# A nanobody against MoaD, swap by swap

The surface this nanobody covers is a stretch of β-sheet, an acidic loop with the short helix after it, and the C-terminal tail. It belongs to molybdenum cofactor biosynthesis protein MoaD, from an unclassified gammaproteobacterium.

Target sequence: MSTVTVWIPPALRGFVDGAHEMKVEASDVSSALAAVGRDHAGFLNRVLAPDGTLRPLVNIYVDEDNIRELQGLETPLADGRSVAIIPAIAGG

Starting nanobody: QVQLAETGGGLVQPGGARTLSCAASESISSFFVMGWYRQAPGKPRELVAEIKSSGRTNYGDSLKGRFTISRDNAANTVNLQMNNLAPEDTALYYCNAILNYRDDAGSYWGQGTQVTVSS

Co-folded model of the target and the binder:
Amino acid sequence: MSTVTVWIPPALRGFVDGAHEMKVEASDVSSALAAVGRDHAGFLNRVLAPDGTLRPLVNIYVDEDNIRELQGLETPLADGRSVAIIPAIAGG
Amino acid sequence: QVQLAETGGGLVQPGGARTLSCAASESISSFFVMGWYRQAPGKPRELVAEIKSSGRTNYGDSLKGRFTISRDNAANTVNLQMNNLAPEDTALYYCNAILNYRDDAGSYWGQGTQVTVSS
């Protein structure tokens, strides 16, 4: 288990009571998302498809690396890593 | 306030090539990530390619190595070289930039440039 910071983009903050970030204990990306979604079920529905895969218009970065370049949702997390969730939704 | 301007779209024959360019109104050297998305009629927008400030790249699954993203920090542009184009590549192509993901106003999109592949 590692302590990581999950950065919440403005578009998703309504699902996490307005939080800009959440510190969670997680060993990989999927467990970090589950930790955020433990008390915020709507959050997971915006990030994951019903089959549990990452939605195509959602990018997740561990520090600078897109998890699609790594091990996807199973990408392991070290202590102090940042997990940024960035939906690819055009604002205008 | 970053402005992004896409150029290079147009009509191209199947098998052809085209380079899209995205010019930014500010220096891109420290941007977190810049990239290209596309949206075909009636389909959701999808990632085509992205490039980080480090130069590392990531490509959408369906592109089969036909597309190459690059950045030119001196010109403040990010370019998408598209080769062996097929009708399925017909879409509106959008430039995207993320300056700092911790900044609420740090995500920007261009207006898009149309690429149409037809004989």

Numbering runs sequentially along each chain, without an antibody scheme. All structures here are predictions, and every verdict on binding is computed from their interfaces rather than measured. Each mutant is built on the template, the best design so far, and compared with it. Swaps are always in the nanobody.

## 1. D104G

D104, in CDR3, forms a salt bridge with target R13. With glycine there, predicted affinity falls and the template stays. The mutant finds no reliable pose; losing the charge pair or loosening the loop could each be responsible.

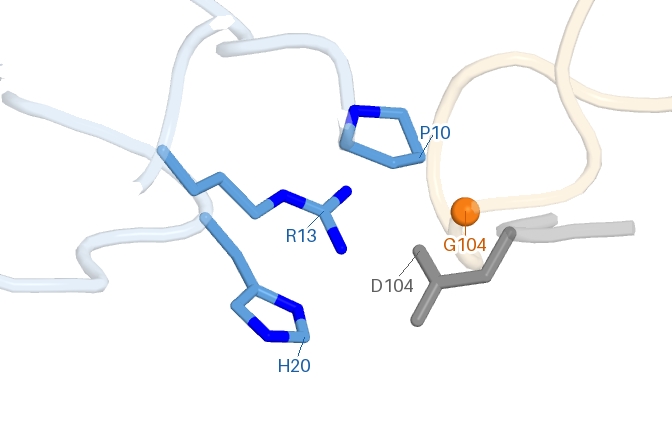
D104G near target P10, R13 and H20, with the old side chain gray, the new one orange and target residues blue. Dashes in these pictures mark polar contacts in a single prediction; the text follows the consensus of the predictions, so the two can differ.

## 2. G106R

G106, also in CDR3, has no lasting contact with the target. The arginine mutant is predicted to bind more tightly and becomes the template. R106 lies against target I89, while the nanobody's V33 reaches target Y61 and its K52 and R56 engage target E64. F32 and Y101 let go of target I86. Arginine's long aliphatic stem probably helps by covering the hydrophobic tail.

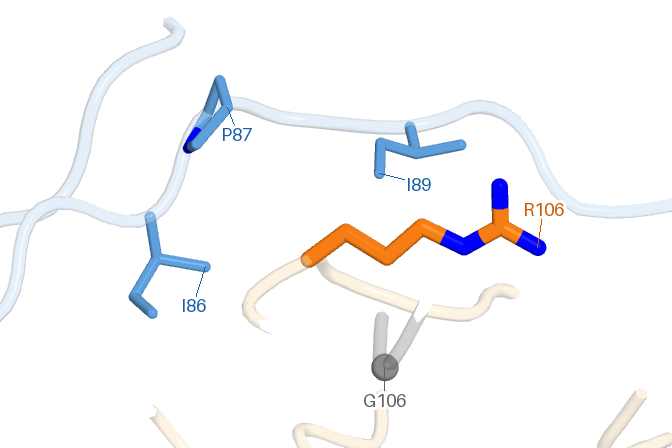
G106R near target I86, P87 and I89, with the old binder laid onto the new pose.

## 3. E50N

E50, in CDR2, rests on target Y61 and hydrogen-bonds to it, but sits near the like charge of target E69. The modelled interaction gets weaker with asparagine, so glutamate stays. No dependable pose emerges. The shorter side chain may fail to reach Y61, costing more than relief from repulsion gains.

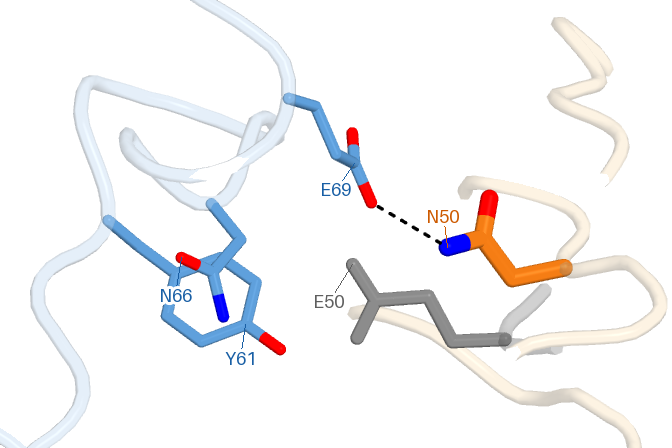
E50N with target Y61, N66 and E69.

## 4. Y101I+A105K

In CDR3, Y101 covers target W7, S82 and A84, and A105 touches target P9. Predicted affinity is about unchanged, and neither swap is kept. I101 makes no steady contact, but K105 stretches across target W7, A84 and I86. The lysine stem may stand in for the lost ring, though the pair cannot be separated here.

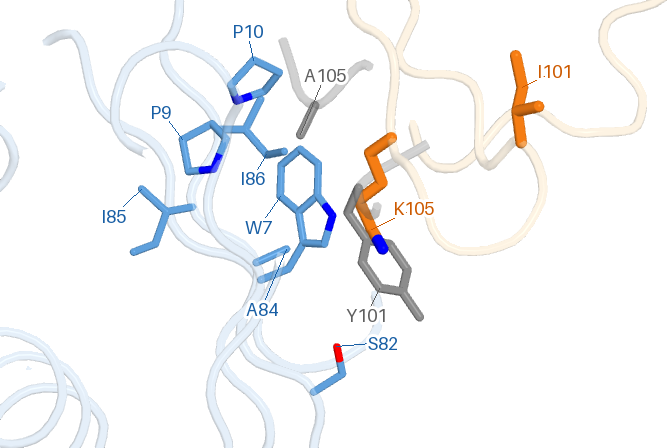
Y101I+A105K with target W7, P9, P10, S82, A84 and I86.

## 5. F32R+K52S

F32, in CDR1, leans on target Y61 and E64. K52, in CDR2, hydrogen-bonds to the target's E64 backbone and pairs with its D65 and E69. This mutant is far inferior by the score and is dropped. It has no credible pose. An aromatic contact and the lysine's salt bridges go together, so neither swap can be blamed alone.

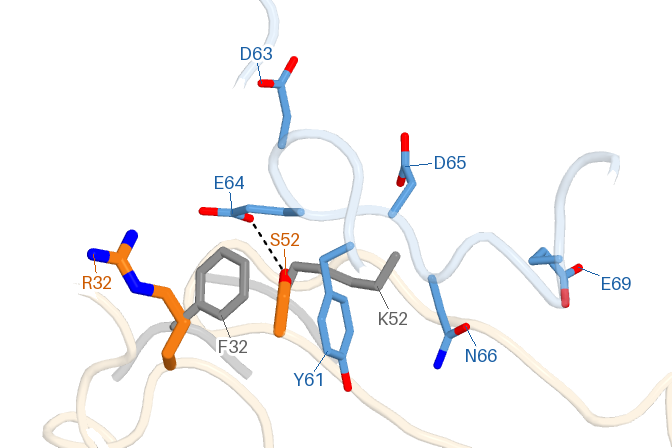
F32R+K52S around target Y61, E64, D65, N66 and E69.

## 6. S107L

S107, in CDR3, only grazes the target from I86 to I89. Predicted affinity is lower with leucine, and the template stands. The pose becomes uncertain. Perhaps a branched, nonpolar side chain fits poorly against the tail's exposed backbone.

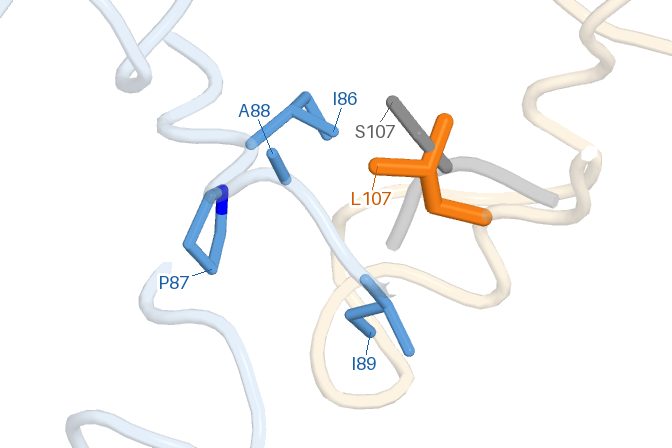
S107L near target I86 to I89, with the mutant laid onto the earlier design's pose.

## 7. K52N

K52 holds the target's E64 backbone and forms salt bridges with its D65 and E69. With asparagine, the modelled interaction gets stronger, giving a new template. N52 keeps only the backbone hydrogen bond, and the pose shifts. The nanobody's F32 and Y101 regain target I86, N58 meets target N66, and E50 escapes target E69. This reseating apparently outweighs the lost salt bridges.

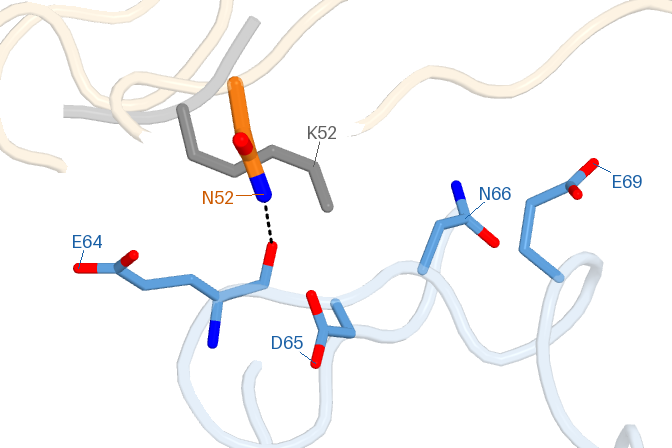
K52N with target E64, D65, N66 and E69.

## 8. T57N

T57, in CDR2, just brushes target E69. Asparagine leaves predicted affinity essentially level and is not adopted. N57 is equally peripheral, and a new hydrogen bond from the nanobody's S53 to target E64 brings no evident benefit.

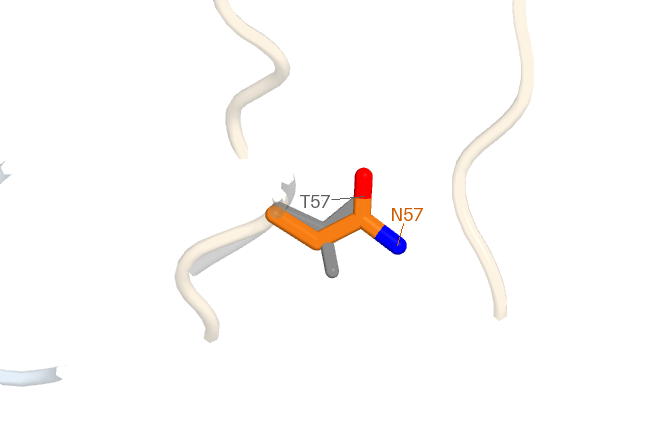
T57N, with no target residue near enough to be drawn.

## 9. I98V

I98, near the base of CDR3, sits against target I86. Predicted affinity rises with valine, which is carried forward. V98 touches the same residue, so the contacts do not explain the gain. A smaller side chain may simply fit more comfortably.

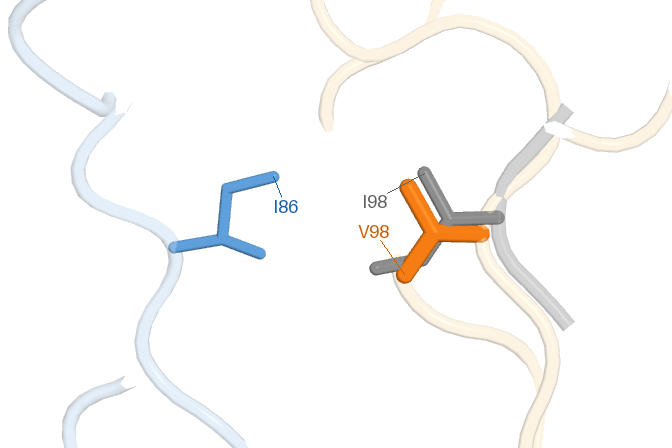
I98V against target I86.

## 10. Y101K

Y101 now spans target W7, A84 and I86. The lysine mutant is predicted to bind much more weakly and is discarded. K101 scarcely reaches W7. A flexible, charged side chain is probably a poor substitute for a flat ring on this nonpolar patch.

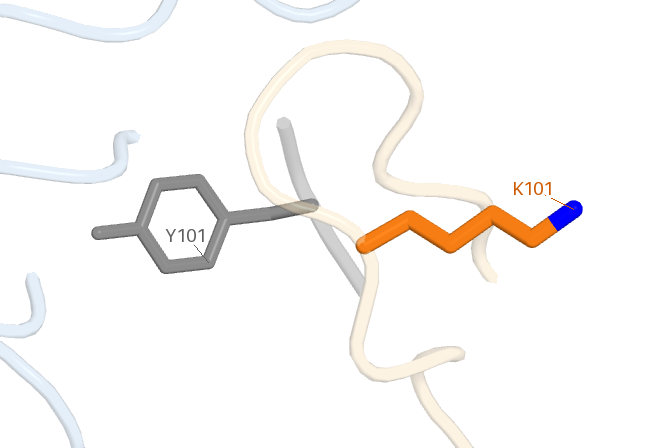
Y101K, with the old binder laid onto the new pose and no target residue near enough to be drawn.

## 11. E50R+N52S

E50 hydrogen-bonds to target Y61 and N66, and N52 to the target's E64 backbone. Predicted affinity falls sharply, so the template is retained. The mutant cannot be placed with confidence. Arginine might seem suited to an acidic neighborhood, but it may disrupt the hydrogen bonds around Y61. Serine could also contribute, since it appears in mutant 5 too and is never tested alone.

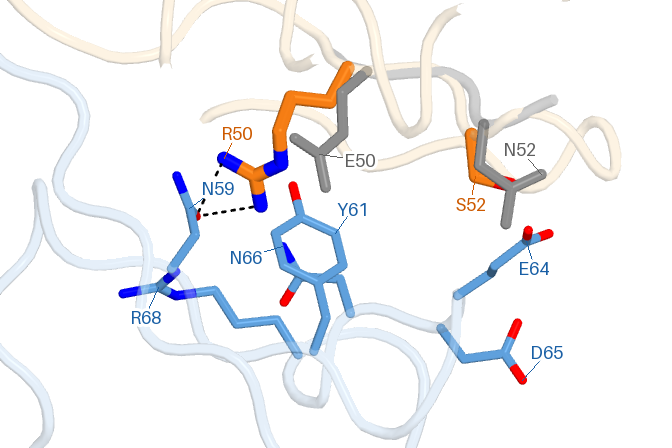
E50R+N52S among target N59, Y61, E64, D65, N66 and R68.

## 12. S54K

S54, in CDR2, hydrogen-bonds to target E64. Lysine is neither superior nor inferior by the score, and serine stays. K54 forms a salt bridge with E64, while the nanobody's R56 loses its packing against target D65. Trading one polar contact for another seems to yield little here.

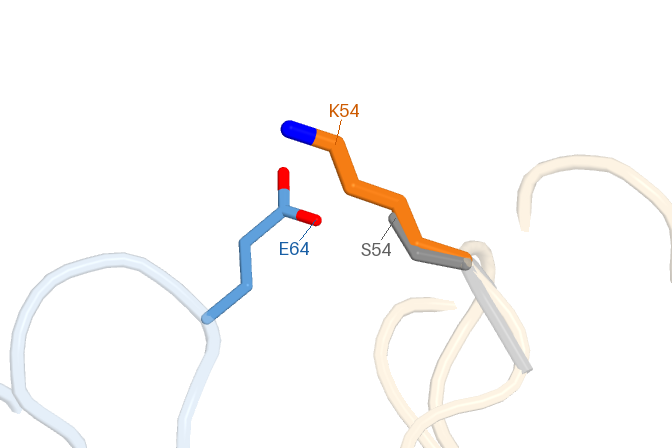
S54K beside target E64.

## 13. Y101F

Phenylalanine removes only the hydroxyl from the ring lying over target W7, A84 and I86. The modelled interaction holds about steady, and tyrosine remains in the template. F101 covers target W7, S82 and A84, suggesting that the ring matters and the hydroxyl is dispensable.

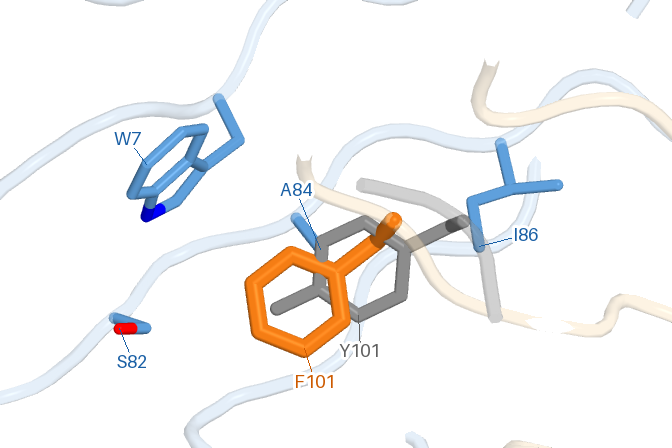
Y101F over target W7, S82, A84 and I86.

## 14. Y101G

Glycine takes the whole side chain away from target W7, A84 and I86. Predicted affinity is far lower, and the swap is rejected. G101 has no persistent contact, and the nanobody's Y37 and N58 also lose their packing on target L57 and N66. New hydrogen bonds from CDR2 apparently cannot make up for the uncovered patch.

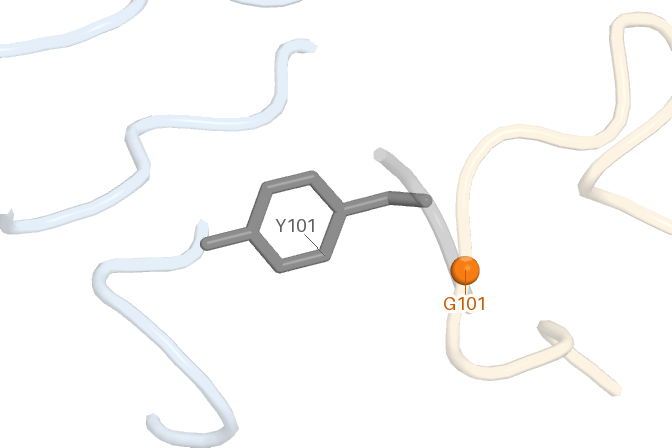
Y101G, with the old binder laid onto the new pose and no target residue near enough to be drawn.

## 15. T57A+N58Y

In CDR2, T57 skims target E69, and N58 rests on target N66 and E69. The pair is superior by the score and enters the template. A57 stays marginal, Y58 lies against target R68 and E69, and the nanobody's N52 adds a hydrogen bond to target D65. A ring suits the long stems of those helix side chains, a plausible source of the gain, although neither swap is isolated.

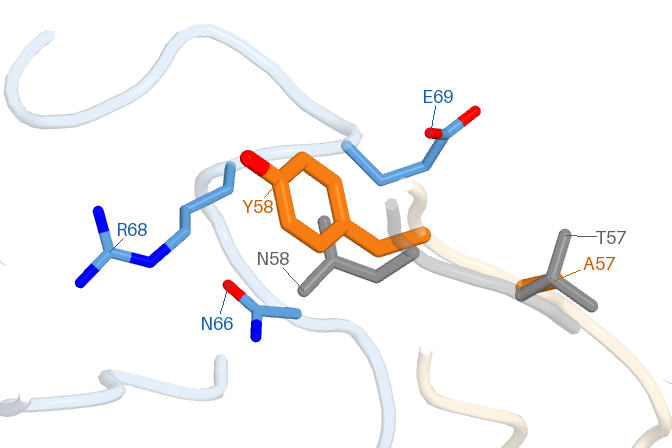
T57A+N58Y by target N66, R68 and E69.

## 16. N52K+Y101G

N52 hydrogen-bonds to target D65 and the E64 backbone, while Y101 covers target W7, A84 and I86. The mutant is predicted to bind more weakly, leaving the template as it is. K52 pairs with target E69, G101 hardly touches the sheet, and the nanobody's R102 loses its salt bridge to target E21. Lysine at 52 and glycine at 101 each compare poorly in earlier single swaps, so both may contribute.

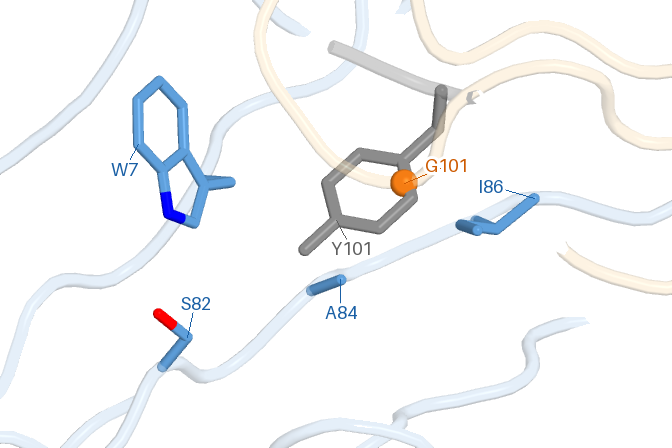
The Y101G swap of this mutant, with target W7, S82, A84 and I86.

## 17. D103E+S107N

In CDR3, D103 has no stable target contact and S107 lightly touches target P87. Predicted affinity is higher, and both swaps are kept. E103 still makes no steady contact, but N107 hydrogen-bonds to the target's P87 backbone and packs against A88. The nanobody's A105 also gains target W7. An amide can satisfy backbone as the leucine of mutant 6 cannot, though an indirect contribution from E103 remains possible.

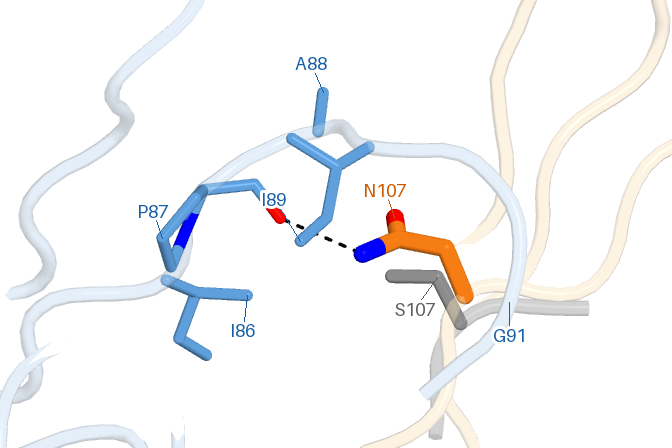
The S107N swap of this mutant, with target I86 to I89 and G91.

## The resulting design

Mutant 17 is the best overall, carrying K52N+T57A+N58Y+I98V+D103E+G106R+S107N. It is far superior to the start by the score, and its interface is predicted with confidence.

Final nanobody: QVQLAETGGGLVQPGGARTLSCAASESISSFFVMGWYRQAPGKPRELVAEINSSGRAYYGDSLKGRFTISRDNAANTVNLQMNNLAPEDTALYYCNAVLNYREDARNYWGQGTQVTVSS

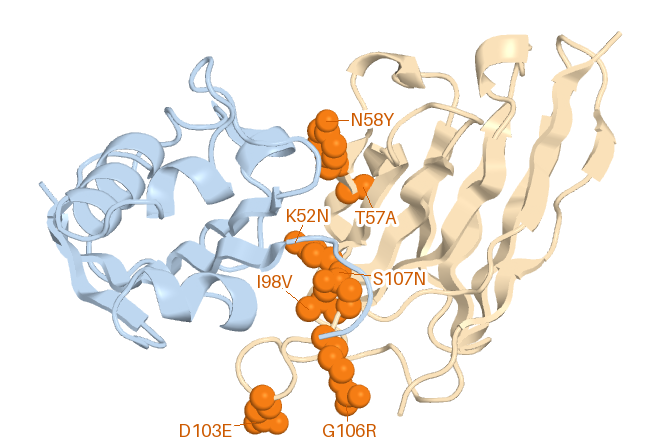
The final complex, with the target pale blue, the binder pale orange and side chains that differ from the start as orange spheres.

## What this target wants

On the sheet, the predictions favor nonpolar cover for target W7, A84 and I86: an aromatic ring at nanobody position 101 and a compact valine at 98. The nanobody's F32 lies over target Y61 and I86, while its R102 pairs with target E21.

Around the acidic loop, they favor well-placed hydrogen bonds, with glutamate at 50 for target Y61 and N66, and asparagine at 52 for target E64 and D65. The nanobody's R56 supplies salt bridges, and the favored designs set a tyrosine at 58 against target R68 and E69.

Along the tail, the nanobody's Y37 and W109, never varied, provide aromatic packing around target A88. The predictions prefer asparagine at 107 for the backbone and arginine over glycine at 106, although R106 is not among the final model's main contacts.

They argue against lysine or glycine at 101, leucine at 107, glycine at 104 and replacing E50. Extra positive charge facing the acidic loop brings no predicted advantage in these mutants, even when it forms a salt bridge.